# Design review: a minibinder for a Massilia heavy-metal-associated domain

The target is a heavy-metal-associated domain-containing protein from Massilia: MIAKVDFEVIGEEKMHCGGCETRVRFSLGRMPGVQEVVASAKTQRIAVVITPELVTAEQILATLKIAGFEARILS

The starting design is a 94-residue minibinder: NRLIRVFRRIIRLARRIHPKDPFYERMMRLLIEDVQRVKAGEAAKMQRNAVDVVERLIREAREASREAGRELREALRELRREMREFRRELRRRQ

Predicted complex (target, then binder):
Amino acid sequence: MIAKVDFEVIGEEKMHCGGCETRVRFSLGRMPGVQEVVASAKTQRIAVVITPELVTAEQILATLKIAGFEARILS
Amino acid sequence: NRLIRVFRRIIRLARRIHPKDPFYERMMRLLIEDVQRVKAGEAAKMQRNAVDVVERLIREAREASREAGRELREALRELRREMREFRRELRRRQ
Repeated sequence: MIAKVDFEVIGEEKMHCGGCETRVRFSLGRMPGVQEVVASAKTQRIAVVITPELVTAEQILATLKIAGFEARILS
Repeated sequence: NRLIRVFRRIIRLARRIHPKDPFYERMMRLLIEDVQRVKAGEAAKMQRNAVDVVERLIREAREASREAGRELREALRELRREMREFRRELRRRQ
């Protein structure tokens, strides 16, 4: 089963360039159950395709925080 | 392991491009750890992650060092070759 979850970066530290986008893609991309990651500094949005049996949106939020970004789940 | 040697070469180049920012170096070190644990079903994702990092480094090298950029492009070709062989071996073992 595949699901898509969207996030918005909300903290003081924003994605400013391609390097920040790469950090996000790499950090999430290593997680079991994360299939695809799209990160945009233009919109401050992160879209993640997941296997929901393996990973939750809350685990993604925790990983983003470790990578230096606070985010919220969009619905 | 030939793939780990490629990753170590990329770490040295990342240090040349970003001597005060260890983030790319840290990403490559995590990939070295992943090589030790990865199963065949996850190896394609590991390859995509590694290529993504190196392609970003190549872009950043254009501003820092043309020589480092050339060496990174050579390393990327080697990475793709060694990943193909690594994935083949991984399937054989599993």

The site is a mostly helical patch of the target, running from G18 and G19 past T22, R23, R25 and F26 to G29 and R30. It also takes in the loop from M31 to V34 and the nearby I66, A67 and G68. The binder faces it with helices 2 and 3.

All structures and binding outcomes here are computational estimates, and none has been measured. Each mutant is made from the best design so far, called the parent, and compared with it.

## 1. L30M, L31M and R56Q

On binder helix 2, L30 and L31 rest on target F26, and L30 also reaches target R30. On helix 3, R56 lies against target G18, G19 and T22.

The modelled interaction gets stronger, and this mutant becomes the parent. All three new side chains keep the same partners, while binder N49 loses its packing on target F26 and binder R59 comes near the like-charged target R25. Flexible methionines may fit the ring better, or glutamine may help by removing positive charge near an arginine-rich surface. The contributions cannot be separated.

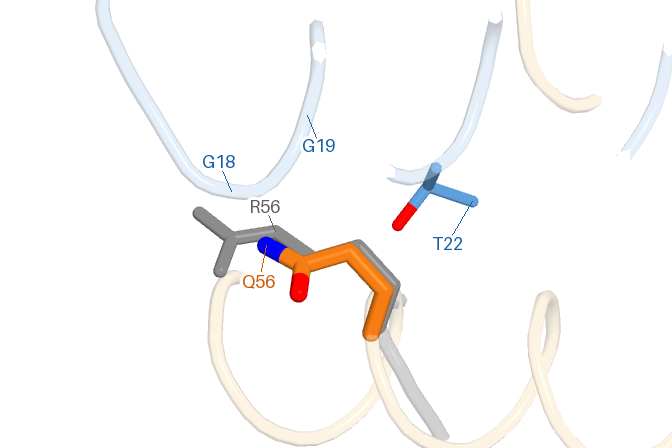
R56Q beside target G18, G19 and T22, with the old side chain gray, the new one orange and target residues blue. Throughout, dashed lines are the polar contacts of just the one model drawn; the text goes by what most predictions agree on, which may be fewer bonds.

## 2. V53M

Binder V53, on helix 3, packs against target F26. Lengthening it to methionine is predicted to be strongly deleterious, and no reliable bound arrangement emerges. Since both residues are hydrophobic, shape is the likely problem: the space may suit only a compact side chain.

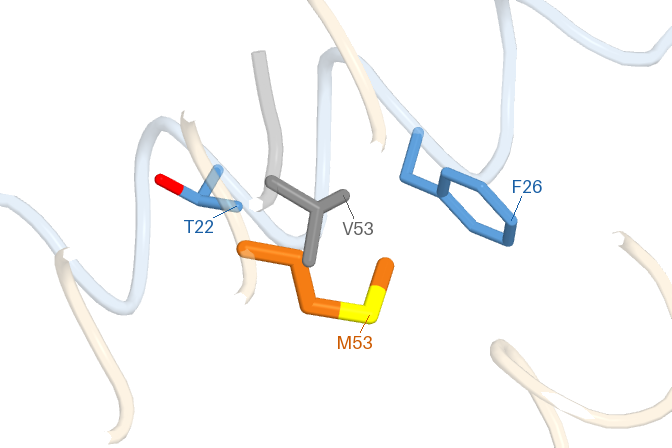
V53M with target T22 and F26.

## 3. N49T

Binder N49, on helix 3, sits against target G29 and hydrogen-bonds to its backbone. With threonine, the modelled interaction gets much weaker and the binder's placement becomes uncertain. Threonine is polar too, but its shorter, branched side chain probably cannot reach the backbone as the amide does.

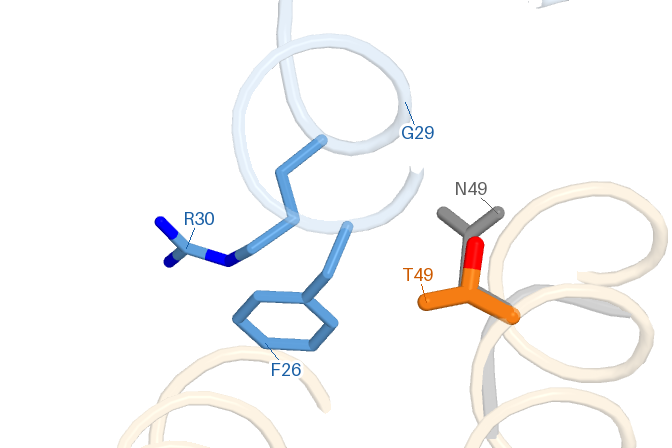
N49T laid onto the parent's pose, with target F26, G29 and R30.

## 4. R48H

Binder R48, on helix 3, only grazes target Q35. Histidine here is predicted to be highly deleterious, leaving no convincing complex. So faint a contact does not explain the size of the loss.

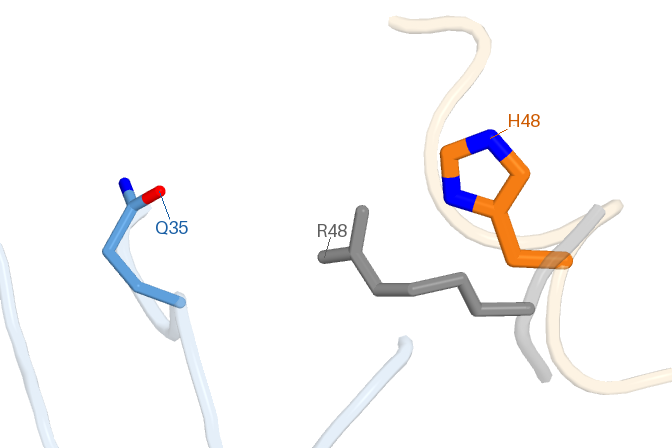
R48H next to target Q35.

## 5. F23Q, K45V and D52T

Binder F23 packs on target R23, K45 hydrogen-bonds to the backbone of target G29, M31 and V34, and D52 forms a salt bridge with target R25.

Predicted binding falls sharply, with no dependable pose. Valine has no side-chain donor for the backbone carbonyls, threonine has no charge to pair with arginine, and glutamine lacks the ring. Any of these losses could be responsible.

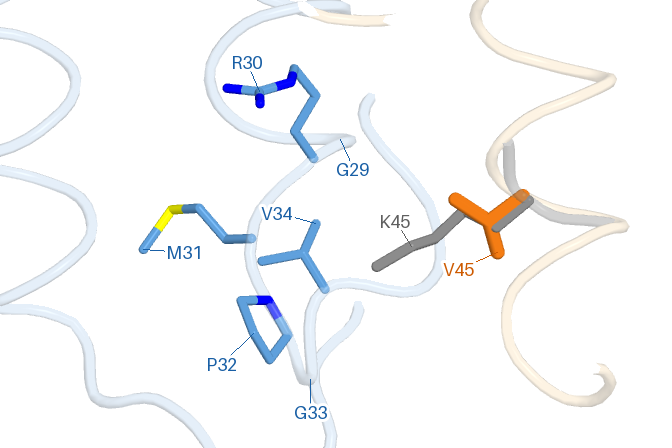
K45V laid onto the parent's pose, with target G29 through V34.

## 6. M27K, M31D and K45E

Binder M27 and M31 both cover target F26, while K45 bonds to the target backbone around the loop.

The modelled interaction becomes far weaker, and the binder finds no clear position. Placing charges against F26 probably spoils a hydrophobic patch, and glutamate would offer negative charge to carbonyl oxygens that favor a positive partner.

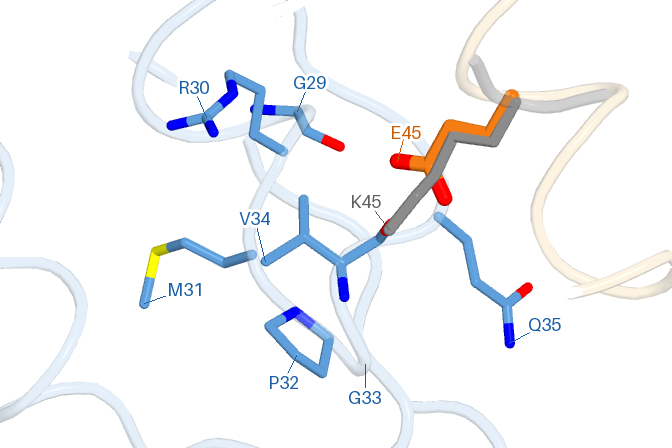
K45E laid onto the parent's pose, with target G29 through Q35.

## 7. F23Q, K45M and Q56N

In the parent, binder F23 meets target R23, K45 holds the loop backbone, and Q56 lies over target G18, G19 and T22.

Together the edits are predicted to be severely deleterious, and the docking is unreliable. Methionine has much of lysine's length without its ammonium group, so reach alone may be insufficient. The missing ring at 23 and the shorter amide at 56 could equally contribute.

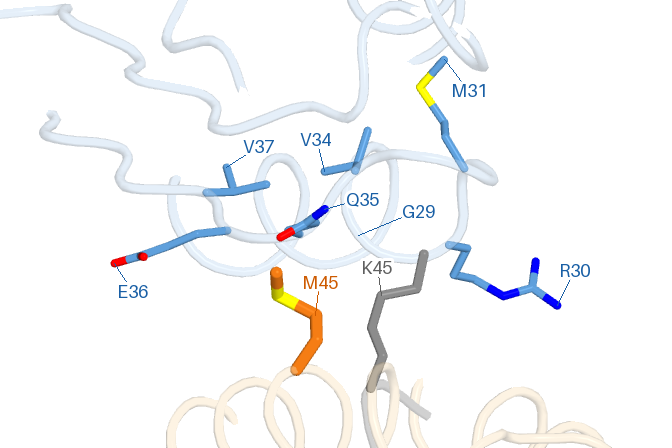
K45M with target residues including G29, M31 and V34.

## 8. M27S, K45S and R48H

These edits replace binder M27, which packs on target F26, the backbone-bonding K45, and R48, which brushes target Q35.

A much weaker interaction is predicted, without a trustworthy pose. Serine seems too short for either role. However, R48H causes a large loss by itself, so this mutant says little about the serines.

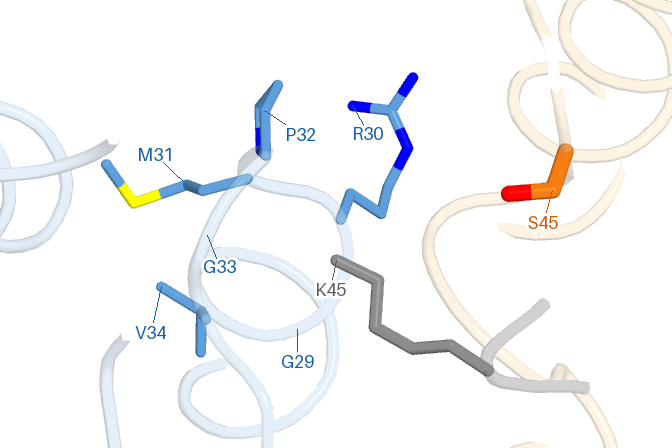
K45S laid onto the parent's pose, with target G29 through V34.

## 9. M30E, V53M and Q56E

Binder M30 touches target F26 and R30, V53 touches F26, and Q56 covers target G18, G19 and T22.

The combination is predicted to be strongly deleterious, and no well-defined complex forms. Acidic residues might seem suited to this basic surface, but they do not rescue V53M, which could account for the result alone.

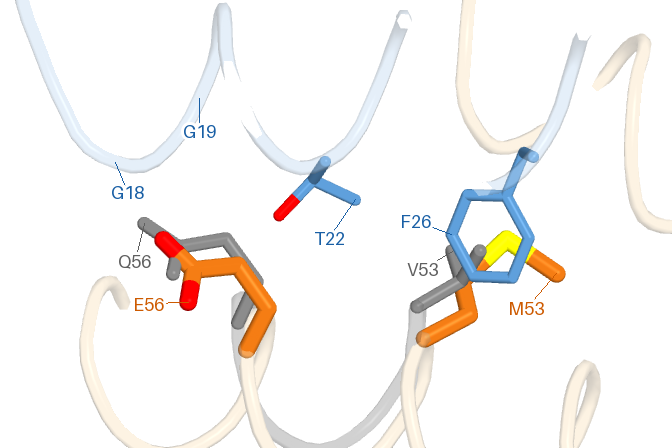
Q56E and V53M with target G18, G19, T22 and F26.

## 10. Y24W and G41S

Binder Y24, on helix 2, makes only marginal contact with target G19. Binder G41, on helix 3, has no consistent partner on the target.

The pair is predicted to be beneficial, and both edits pass into the new parent. W24 packs on target G19 and T22, while S41 remains out of steady contact. The larger ring plausibly covers the helix surface that glycine leaves exposed, although an indirect effect of serine cannot be excluded.

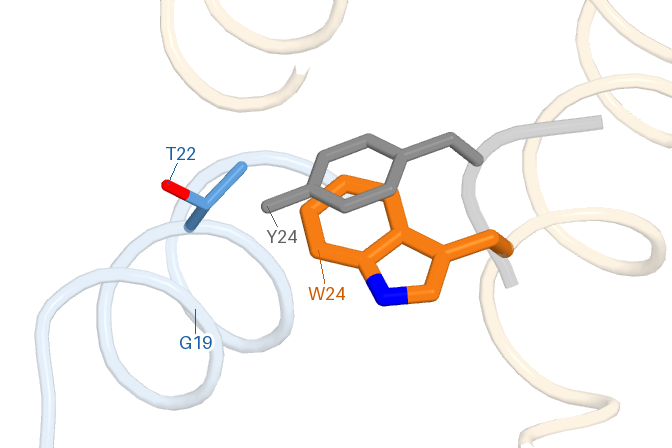
Y24W with target G19 and T22.

## 11. N49L and Q56V

Binder N49 hydrogen-bonds to the backbone of target G29, and Q56 rests on target G18, G19 and T22.

Replacing both amides with hydrocarbon makes the modelled interaction much weaker and leaves the pose in doubt. Leucine resembles asparagine in size but cannot make its hydrogen bond. That fits the N49T result, though the shorter valine at 56 may share the cost.

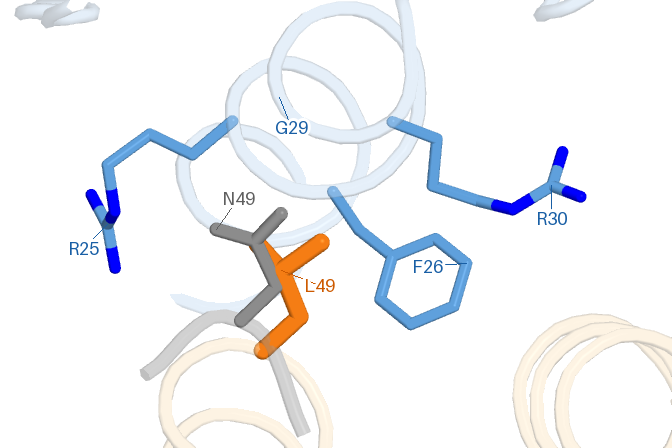
N49L with target R25, F26, G29 and R30.

## 12. F23Y, D52Y and V53L

Binder F23 lies on target R23, D52 pairs with target R25, and V53 packs on target F26.

The prediction is a large loss of binding, with no credible placement. Tyrosine at 52 gives up the salt bridge, and leucine may crowd position 53 as methionine appears to. The added hydroxyl at 23 cannot be judged separately.

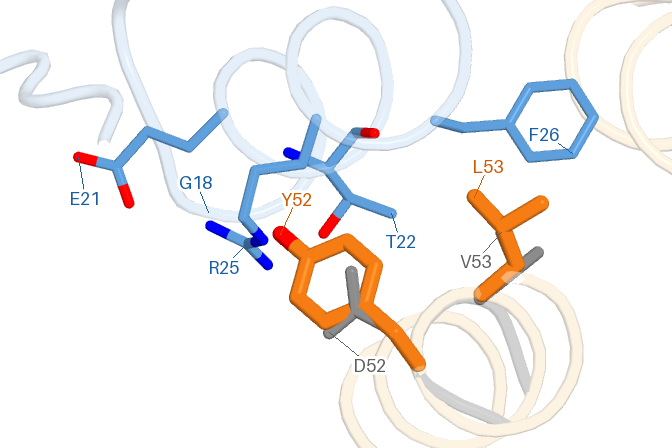
D52Y and V53L laid onto the parent's pose, with target residues including T22, R25 and F26.

## 13. E33A, R37Q and K45P

On binder helix 2, E33 has no regular target contact, and R37 sits near the like-charged target R30. Binder K45 supplies the hydrogen bonds to the loop.

This mutant is predicted to be highly deleterious, and its binding mode is unresolved. Proline removes the ammonium group and may distort helix 3, which could mask any benefit from easing the repulsion at 37.

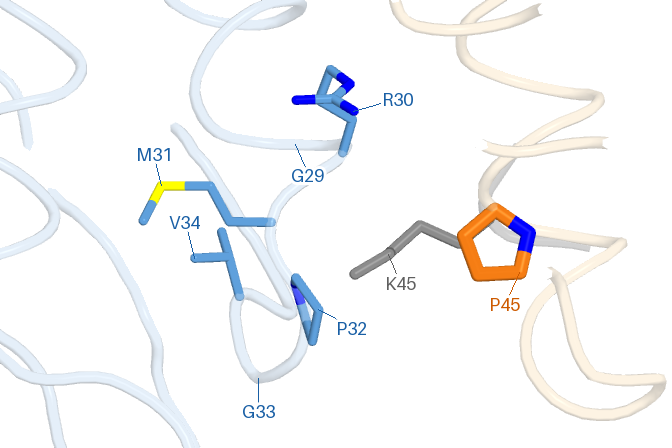
K45P with target G29 through V34.

## 14. E60D

Binder E60, on helix 3, lightly touches target G19. Shortening it is predicted to be neutral, so the parent keeps glutamate. D60 makes no steady target contact, while binder Q56 gains a hydrogen bond to target T22. These small changes may offset each other, or neither may matter much.

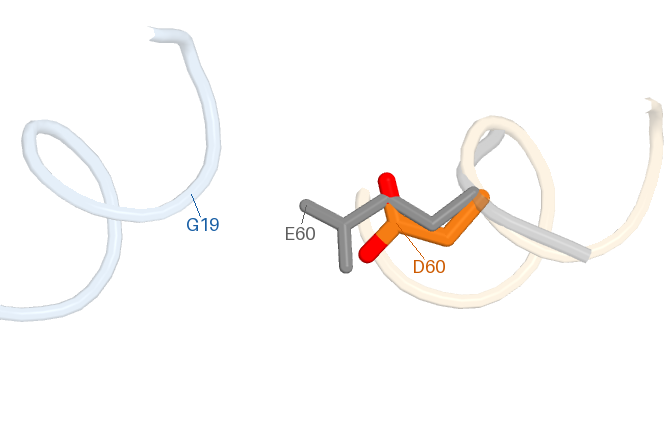
E60D near target G19.

## 15. D34L

Binder D34, on helix 2, forms a salt bridge with target R30. With leucine in its place, the modelled interaction gets far weaker and no pose is convincing. This single edit suggests that the charge pair is important, perhaps also because the acid offsets the nearby binder R37.

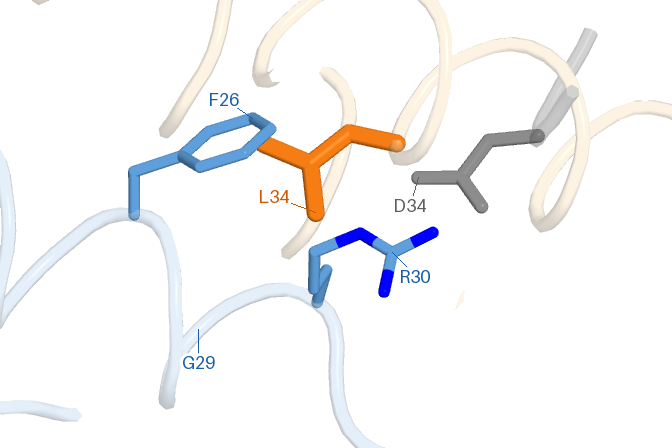
D34L laid onto the parent's pose, with target F26, G29 and R30.

## 16. D34Y and D52F

Binder D34 and D52 pair with target R30 and R25, respectively. Exchanging both for aromatics is predicted to be severely deleterious, and the complex cannot be placed with confidence. Rings can stack against arginine, but here they apparently do not make up for the lost salt bridges.

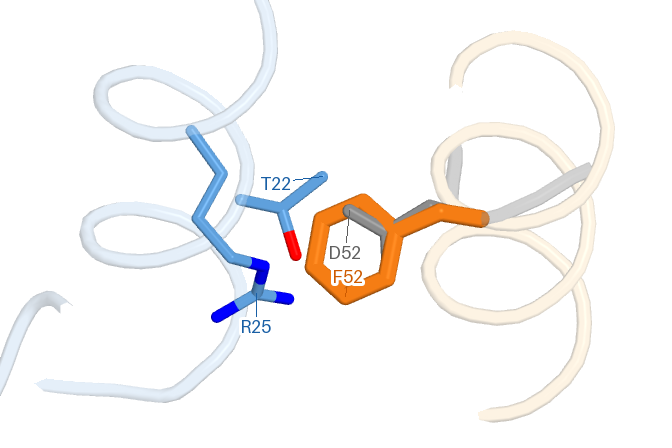
D52F laid onto the parent's pose, with target T22 and R25.

## 17. F23W

Binder F23, on helix 2, packs against target R23. Tryptophan makes the modelled interaction stronger, and the mutant takes over as parent.

W23 keeps target R23 and also reaches target A67, while binder Q56 loses its contact with target G19. The broader ring probably buries more surface and offers a better face to the arginine. Because the edit stands alone, the gain can be assigned to it.

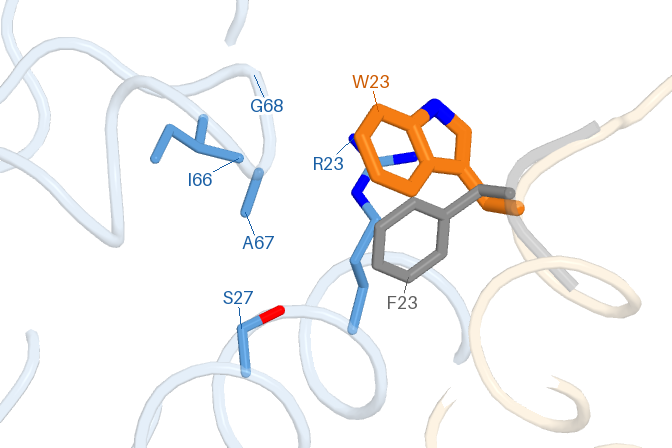
F23W with target R23, S27, I66, A67 and G68.

## 18. M30V, D52E and Q56N

Binder M30 contacts target F26 and R30, D52 pairs with target R25, and Q56 now rests on target G18 and T22.

Predicted binding drops steeply, and no reliable pose remains. Each edit keeps the residue's chemical class but changes its length, which suggests that at least one of these positions needs a precise reach.

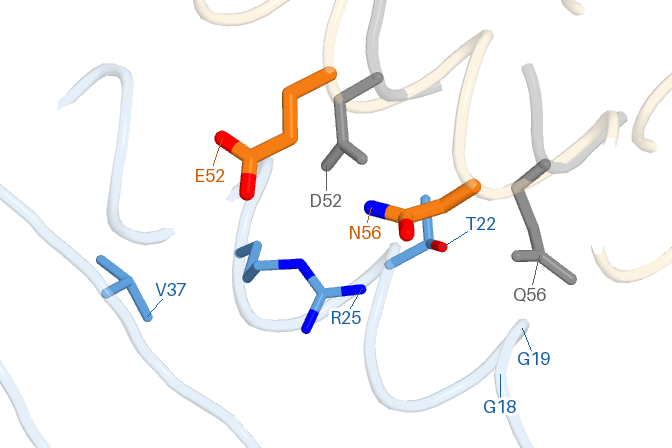
Q56N and D52E with target residues including G18, G19, T22 and R25.

## 19. W23Y and D52A

Binder W23 packs on target R23 and A67, and D52 makes the salt bridge to target R25.

The modelled interaction gets much weaker, so the parent is retained. Y23 still touches both partners, but A52 has no steady target contact. Binder W24 also loses target G19, and binder V53 loses target T22. The missing salt bridge is a plausible cause, though the smaller ring may contribute.

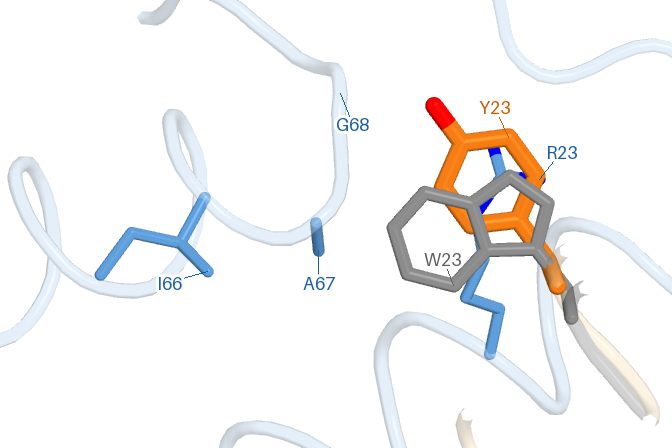
W23Y with target R23, I66, A67 and G68.

## What this target wants from a binder

The best design is mutant 17, which carries F23W, Y24W, L30M, L31M, G41S and R56Q: NRLIRVFRRIIRLARRIHPKDPWWERMMRMMIEDVQRVKASEAAKMQRNAVDVVEQLIREAREASREAGRELREALRELRREMREFRRELRRRQ

Its modelled interaction is far stronger than that of the starting design, and its interface is predicted with confidence.

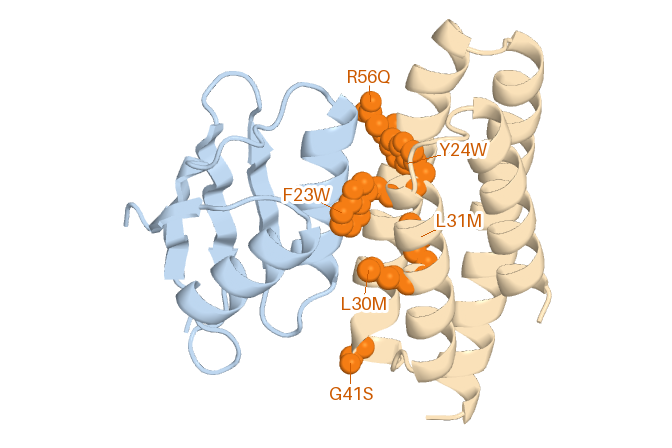
The final complex, with the target pale blue, the binder pale orange and side chains that differ from the start as orange spheres.

The predictions favor a hydrophobic center around target F26, built from binder M27, M30, M31 and a compact V53. Beside it they favor large rings, with binder W23 on target R23 and A67 and binder W24 over target G19. The evidence is cleaner for W23, since W24 arrives with G41S.

Around that center they favor well-placed polar groups. Binder D34 and D52 pair with target R30 and R25, N49 bonds to the backbone of target G29, and K45 bonds to the backbone of target G29, M31 and V34. Single edits support D34 and N49. Every mutant that alters K45 or D52 fares much worse in the models, but always with other edits present. Binder Q56 covers target G18 and T22. Binder E60 bonds to the backbone of target G19 in the final model, yet aspartate serves about as well.

The predictions argue against longer side chains at binder position 53, charges against target F26, and loss of the salt bridges or backbone hydrogen bonds. They also disfavor histidine in place of binder R48, for reasons the contacts leave unclear. Binder R37 and R59 remain near target R30 and R25, and whether relieving those like-charge pairs would help is unresolved.